# A helical minibinder against a Glutamicibacter tetratrico peptide repeat protein

The target is a tetratrico peptide repeat group 5 domain-containing protein from Glutamicibacter, possibly a single domain of it. All structures and binding effects described here are computed, not measured.

Target sequence: MQHNASQRTNDGLWIEAVALFRAAQESKHHEAQSLLGSSTDPATVVRYFLRLVGIYCRGENPTKLERFASAAHRAGPPPETPPSLMSSL

Starting design: MNAILADLLVKLLSLFRALFRLIEAGKNAKDPEVIRTAAAIRSAMDSIRKVIESMSSEKERAELMEELEEVRERFEALMRKLRRQAEEDDD

In silico complex, binder last:
């Protein structure tokens, strides 16, 4: 059960965090709590949410909040693959 | 979802709203509303840090603290920019 599914699971958790970010933007507190409560790994979703907030504050994607969420989705989740594997490709 | 993560979420939502207001609308470091918002952001980050420190997982604590520190650094950089702009307007 601990095969290549971890990478797909983290992609899903990132999408959950982007959804949480959008709910926060709209002040939908009940939706935000429901989203986190239905997650299989809410601690990771919270960590990704805080990362999204930090990226937004850095101004590296200074578009309107609406467009920021789309850009964050395209960028994808943080890599789980060690850097040494990346260099061998 | 455990009670610590739920409490953390509530506090993070408050932090995000204050940061969003500052980033999108804050123009003048001398504005009383900007000053009050900055104080609220600092207070919220202190509260979030304490919740993170109460977590049992060393890995989760370290990871969340790193992310919170990045937010703090970005916030303080924004405040320096707003102060610099306010000083330019005074001259």

The 91-residue binder lays its first and third helices against a mostly helical face of the target. The first supplies a stripe of nonpolar side chains, running from Leu5, beside target Pro42 and Ala43, to Phe20 and Ile23, beside target Tyr56. On the third, Val71 meets target Leu50 and Val53, while Glu63 and Glu67 form salt bridges with target Arg47 and Arg51. Each round changes binder residues in the best design so far, initially this one.

Round 1. With leucine 68 changed to valine and valine 71 to isoleucine, the binder is predicted to track the starting design closely. Val68 meets target Leu50 more fully than the leucine did, and Ile71 keeps the contacts with target Leu50 and Val53. This greasy patch seems to accept similar branched side chains, and neither change is kept.

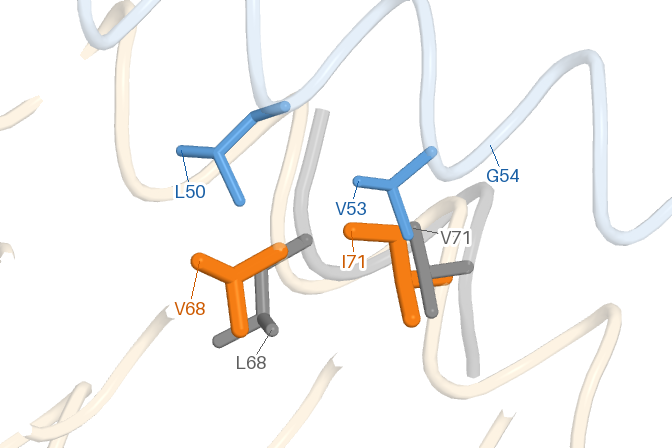
Valine 71 to isoleucine and leucine 68 to valine near target Leu50, Val53 and Gly54, with old side chains gray, new ones orange and target residues blue. Only one of the repeated predictions is pictured each time, with dashes for its possible hydrogen bonds; the discussion ignores those that don't recur across predictions.

Round 2. In the variant changing leucine 5 to phenylalanine and glutamate 67 to tyrosine, the predicted hold on the target is far weaker. Phe5 keeps target Ala43 but loses Pro42. Tyr67 lies along target Arg47, Leu50 and Arg51 but cannot form the glutamate's salt bridge. Either a poorly fitting ring or the lost charge could be responsible, and both changes are dropped.

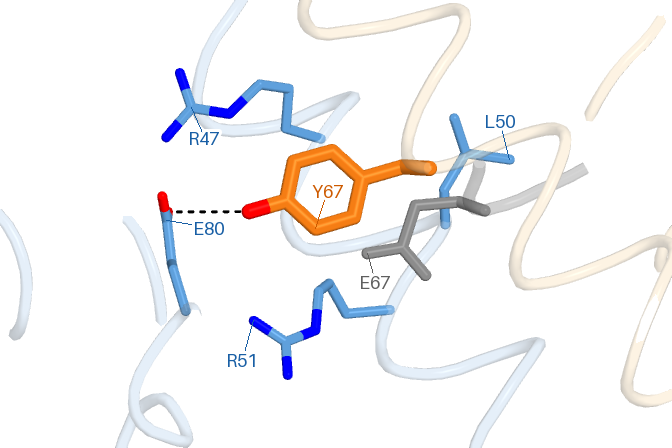
Glutamate 67 to tyrosine, with target Arg47, Leu50 and Arg51.

Round 3. Changing glutamate 70 to phenylalanine leaves predicted target engagement comparable to that of the best design so far. The glutamate had no stable partner on the target, whereas the ring reaches target Arg51, Gly54 and Ile55. The added contact brings no evident benefit, and the change is set aside.

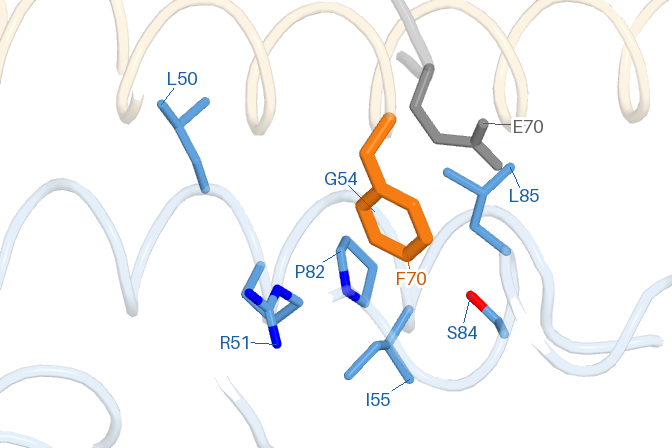
Glutamate 70 to phenylalanine, with target Arg51, Gly54 and Ile55.

Round 4. As long as it carries leucine 64 to tyrosine and arginine 74 to histidine, the binder is expected to match the best design so far. Tyr64 keeps target Arg47, adds Val46 and hydrogen-bonds to the backbone of Ala43. His74 removes a positive charge from beside target Arg58 and also touches Gly54. The contacts do not explain why this brings no gain, and the pair is not kept.

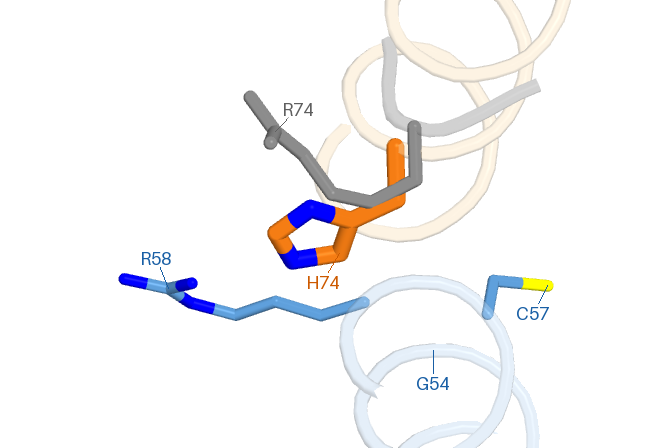
Arginine 74 to histidine, with target Gly54, Cys57 and Arg58.

Round 5. In the variant changing leucine 5 to glutamate and glutamate 70 to lysine, the modelled hold is weaker. Glu5 retains target Pro42 but loses Ala43, while position 70 still has no lasting target contact. A charge against a nonpolar patch is the likelier cause, though the lysine cannot be excluded. Both are discarded.

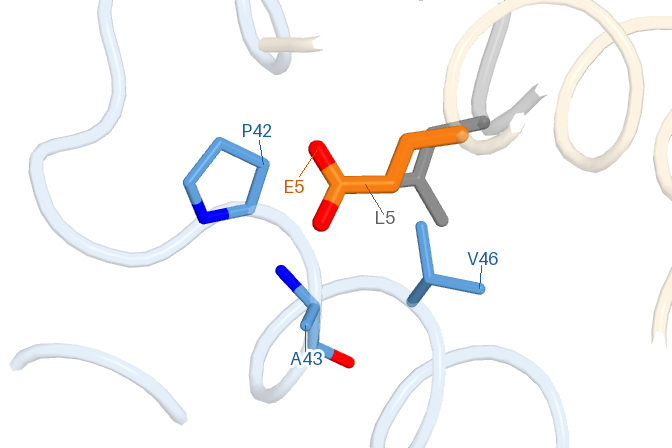
Leucine 5 to glutamate, with target Pro42, Ala43 and Val46.

Round 6. Changing leucine 5 to glutamine alone reduces predicted engagement. Where leucine rested against target Pro42 and Ala43, glutamine only grazes them and Leu36. A new hydrogen bond from binder Arg17 to target Ser27 does not compensate. Even an uncharged polar group appears ill suited to this spot, so leucine stays.

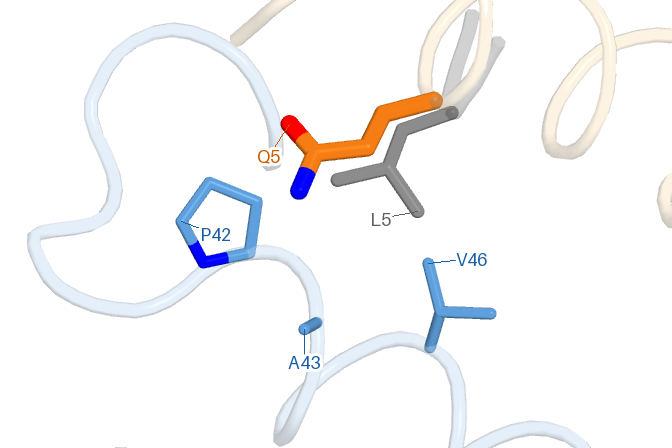
Leucine 5 to glutamine, with target Pro42, Ala43 and Val46.

Round 7. With leucine 64 changed to phenylalanine, the binder is predicted to keep pace with the best design so far. Like the earlier tyrosine, the ring adds target Val46 to the existing contact with Arg47. There seems to be room for an aromatic side chain here but little reward, and the change is not adopted.

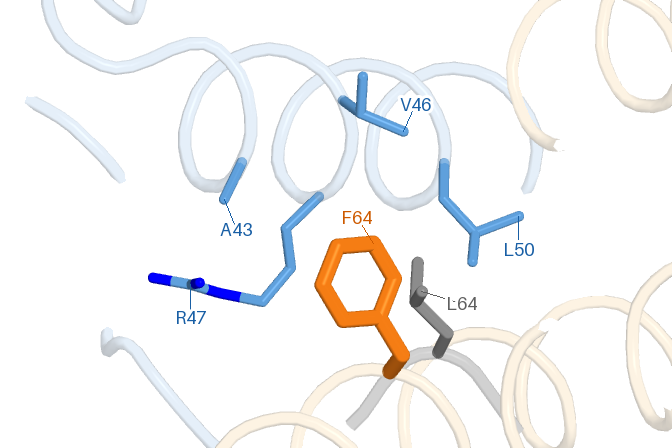
Leucine 64 to phenylalanine, with target Val46 and Arg47.

Round 8. In the methionine 1 to leucine variant, the computed hold is about the same. Leucine keeps target Leu36 and Gly37 and adds Pro42. At the chain's presumably mobile end, one nonpolar side chain may serve as well as another, and methionine remains.

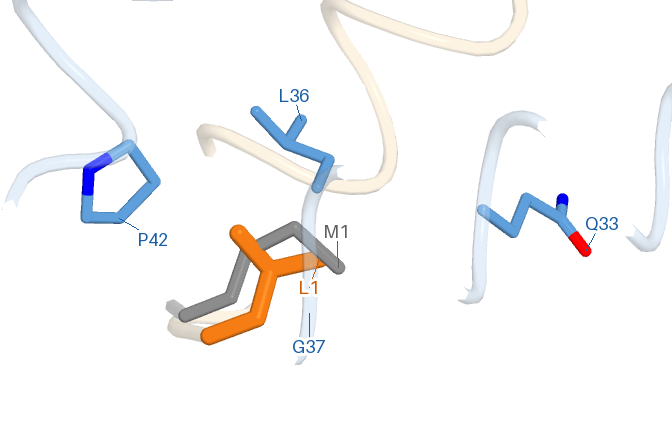
Methionine 1 to leucine, with target Leu36, Gly37 and Pro42.

Round 9. Changing leucine 9 to histidine and leucine 64 to valine lowers predicted engagement. The binder settles differently, and position 9 leaves target Leu20, Gln33 and Leu36 for Val46, Phe49 and Leu50. Val64 keeps target Arg47 and adds Ala43, while binder Met1 loses its hold on target Leu36 and Gly37. Burying a polar ring among nonpolar residues may be costly, but the changes are not tested separately. Neither is kept.

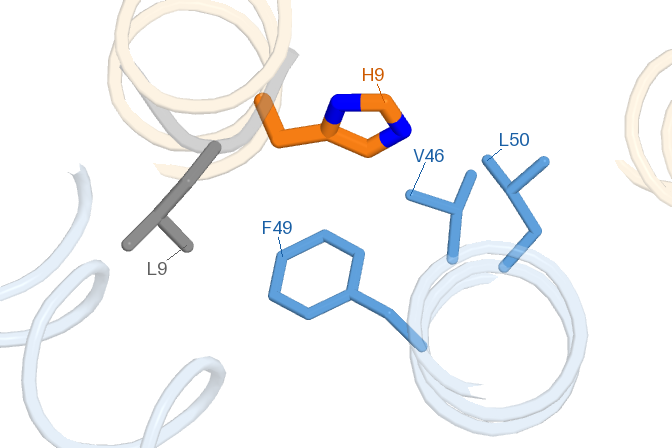
Leucine 9 to histidine, with target Val46, Phe49 and Leu50, and the old binder overlaid on the new pose.

Round 10. Provided it carries arginine 17 to threonine and isoleucine 23 to arginine, the binder is expected to perform much like the best design so far. Thr17 gives up the arginine's faint contact with target His29. Arg23 still leans on target Tyr56 and hydrogen-bonds to the backbone of Tyr56, Cys57 and Gly59, but binder Phe20 loses that tyrosine. Gains and losses may cancel, and the pair is set aside.

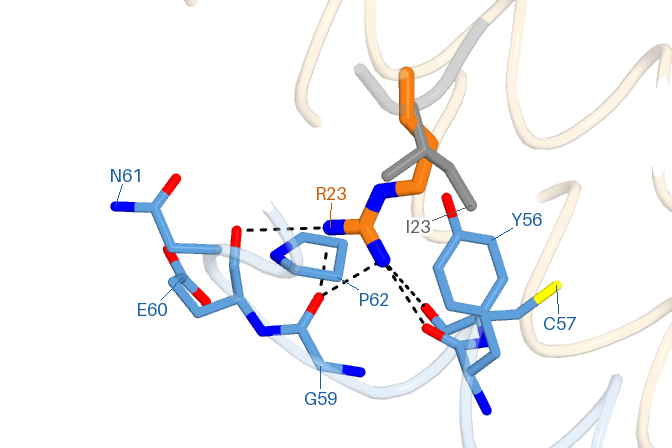
Isoleucine 23 to arginine, with target Tyr56, Cys57 and Gly59.

Round 11. In the glutamate 60 to glutamine variant, the predicted hold is essentially unchanged. Both side chains only brush target Ala43, so the charge seems to matter little in this pose. Glutamate stays.

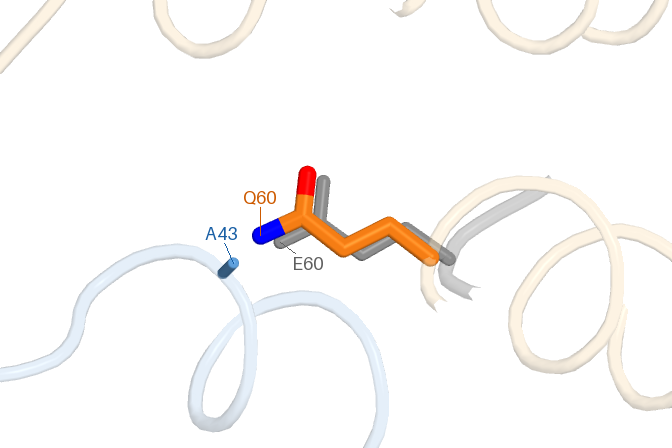
Glutamate 60 to glutamine, with target Ala43.

Round 12. Changing leucine 5 to methionine and leucine 68 to isoleucine gives comparable predicted engagement. Met5 keeps target Pro42 and trades Ala43 for Val46, while position 68 remains at the fringe of target Leu50. Methionine, being flexible and nonpolar, plausibly replaces leucine in a way that glutamine does not. Neither change is carried forward.

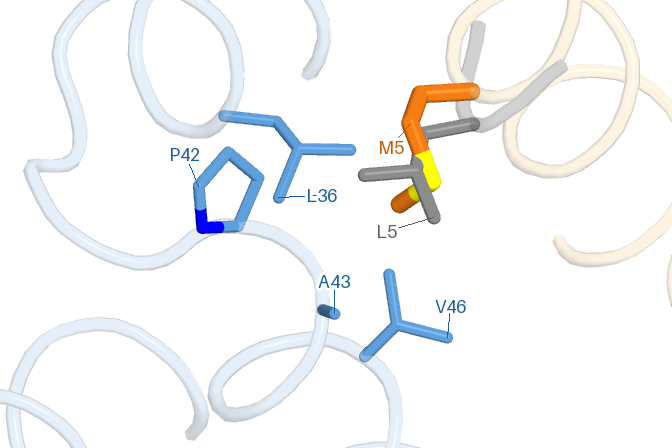
Leucine 5 to methionine, with target Pro42, Ala43 and Val46.

Round 13. With arginine 17 changed to valine, the binder is predicted to outbind the best design so far. The arginine skimmed target His29, and the valine only skims target Tyr56 and Leu65, but the whole binder reseats. Its Leu5 moves from target Pro42 to Val46, its Ala6 gains target Ala32 and Gln33, and its Met1 leaves target Leu36 and Gly37. The benefit probably comes from this new seating more than from valine's own contacts. Threonine, paired with another change, gave no such gain, so shortening the side chain may not suffice. This variant becomes the best design so far.

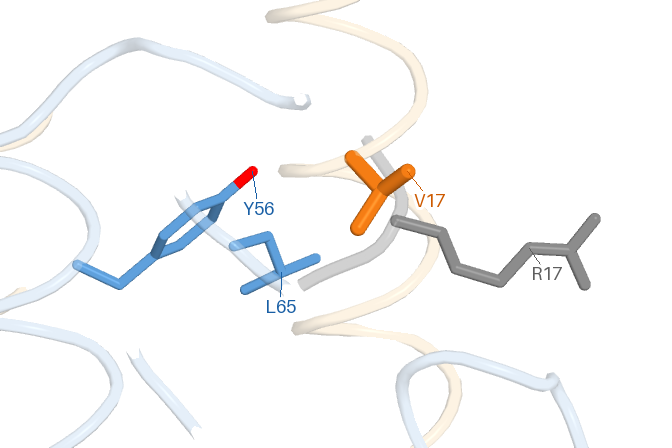
Arginine 17 to valine, with target Tyr56 and Leu65, and the old binder overlaid on the new pose.

Round 14. In the variant changing aspartate 7 to asparagine and leucine 78 to isoleucine, the modelled hold is about the same. Asn7 preserves the hydrogen bonds to target His29 and Gln33, suggesting that they need no charge. Position 78 moves from target Glu60 to Cys57, and binder Lys81 loses its salt bridge to that glutamate. The pair is not kept.

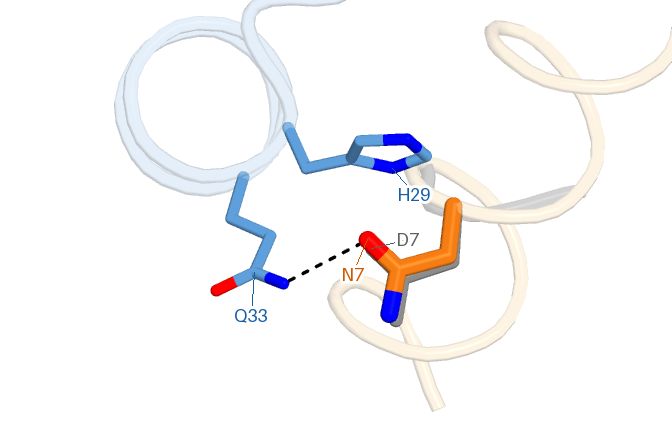
Aspartate 7 to asparagine, with target His29 and Gln33.

Round 15. Changing asparagine 2 to leucine and phenylalanine 16 to leucine improves predicted engagement. Asn2 made only glancing contact with target Leu36, Gly37 and Pro42, whereas Leu2 rests on Pro42. Leu16 keeps target Cys57 and exchanges Val53 for Tyr56. Covering the proline and fitting a smaller side chain beside the tyrosine could each help, so the credit belongs to the pair. Both join Val17 in the best design so far.

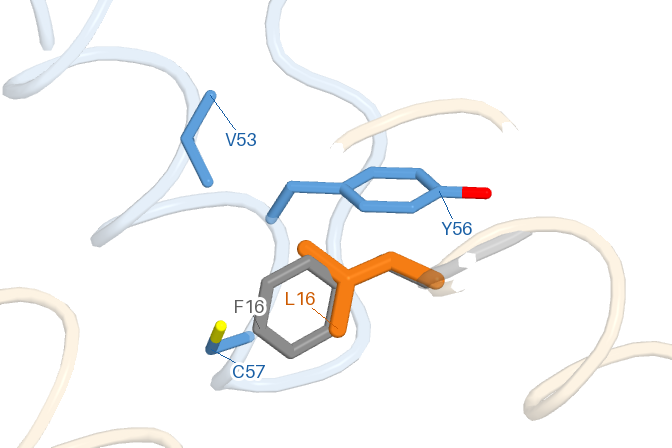
Phenylalanine 16 to leucine, with target Val53, Tyr56 and Cys57.

Round 16. As long as it carries glutamate 67 to alanine and arginine 74 to aspartate, the binder is expected to stay level with the best design so far. Ala67 retains only target Leu50, giving up Arg47 and the salt bridge to Arg51. Asp74 replaces a like-charge pairing with a salt bridge to target Arg58. One bridge may offset the other, or both may matter little in these surroundings. Neither change is adopted.

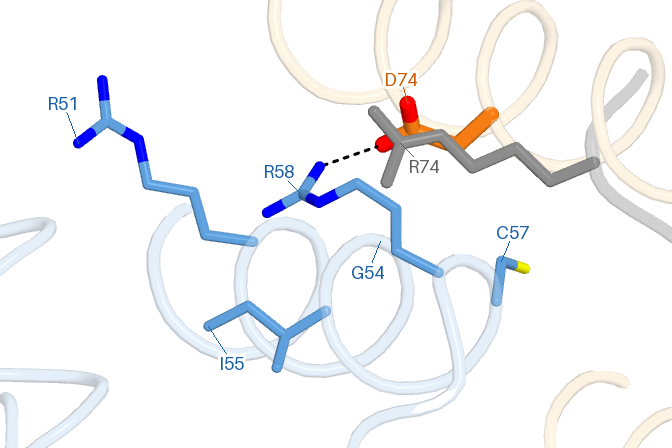
Arginine 74 to aspartate, with target Gly54 and Arg58.

Round 17. In the variant changing leucine 13 to methionine and arginine 74 to aspartate, the predicted hold is again about the same. Met13 keeps target Phe21, Ala24, Gln25 and Tyr56 but loses Phe49, and binder Ser14 and Val17 lose contacts with target Ala24 and Tyr56, respectively. This time Asp74 touches target Arg58 without a salt bridge, so that pairing looks unreliable. Both changes are set aside.

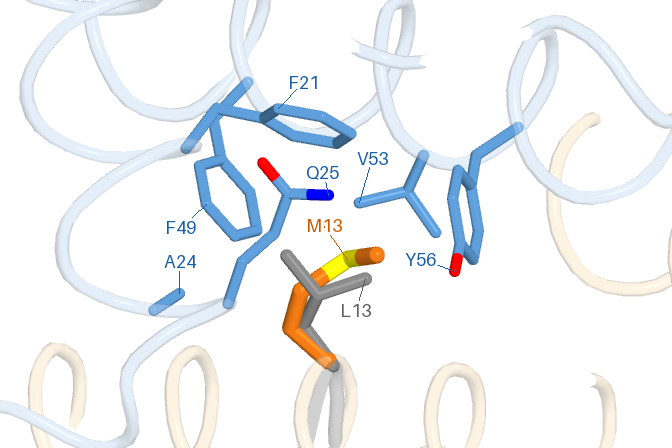
Leucine 13 to methionine, with target Phe21, Ala24, Gln25, Phe49 and Tyr56.

Round 18. Changing alanine 6 to aspartate and glutamate 60 to phenylalanine sharply reduces predicted engagement. Ala6 sat against target Ala32 and Gln33, whereas Asp6 only hydrogen-bonds to Gln33. Phe60 keeps target Ala43 and removes a negative charge near Asp41. The binder moves, its Leu5 returning to target Pro42 and Ala43 and its Asp7 losing the bonds to target His29 and Gln33. A larger, charged residue at position 6 may undo the close seating, although the phenylalanine could contribute. Both are dropped.

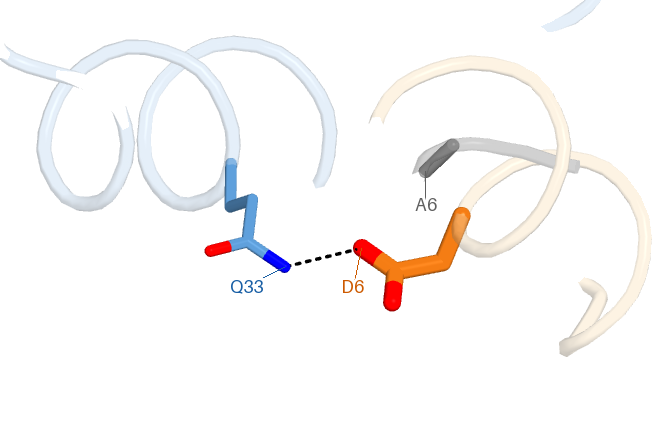
Alanine 6 to aspartate, with target Gln33, and the old binder overlaid on the new pose.

The best design overall is that of round 15, combining asparagine 2 to leucine, phenylalanine 16 to leucine and arginine 17 to valine. It is predicted to bind far better than the starting design, and its interface is modelled with confidence.

Final design: MLAILADLLVKLLSLLVALFRLIEAGKNAKDPEVIRTAAAIRSAMDSIRKVIESMSSEKERAELMEELEEVRERFEALMRKLRRQAEEDDD

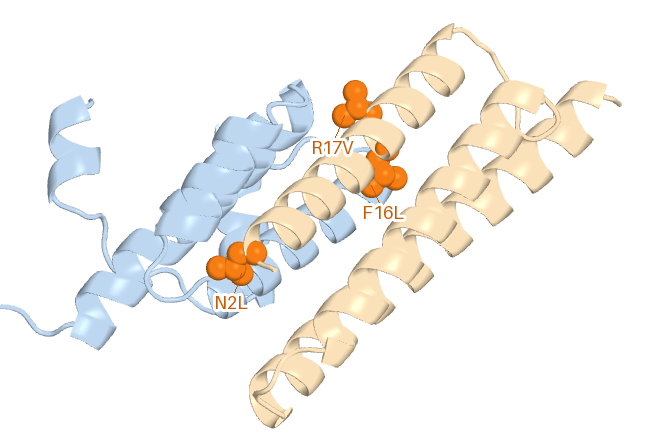
The final complex, with the target pale blue, the binder pale orange and side chains that differ from the start as orange spheres.

For this target, the predictions favor a first helix with a closely fitting, mainly aliphatic face. Binder Leu2, Leu5 and Leu9 cover target Pro42, Val46 and Phe49, and Leu13 sits among target Phe21, Ala24 and Tyr56. Binder Leu16, Val17 and Phe20 gather around that tyrosine, with valine at 17 the one change that improves the prediction alone. Along the edge, a small residue at position 6 appears to suit target Ala32 and Gln33, and aspartate or asparagine at 7 can bond to target His29 and Gln33.

The third helix is more permissive. It offers nonpolar side chains at 64, 68 and 71 to target Val46, Leu50 and Val53, and glutamates at 63 and 67 to target Arg47 and Arg51. Extra aromatic contact at 64 or 70 and removal of the positive charge at 74 bring no predicted gain in the variants tried. The clearest thing to avoid is a polar residue at position 5. On the weaker evidence of paired changes, the predictions also disfavor phenylalanine at 5 with tyrosine at 67, histidine at 9 with valine at 64, and aspartate at 6 with phenylalanine at 60.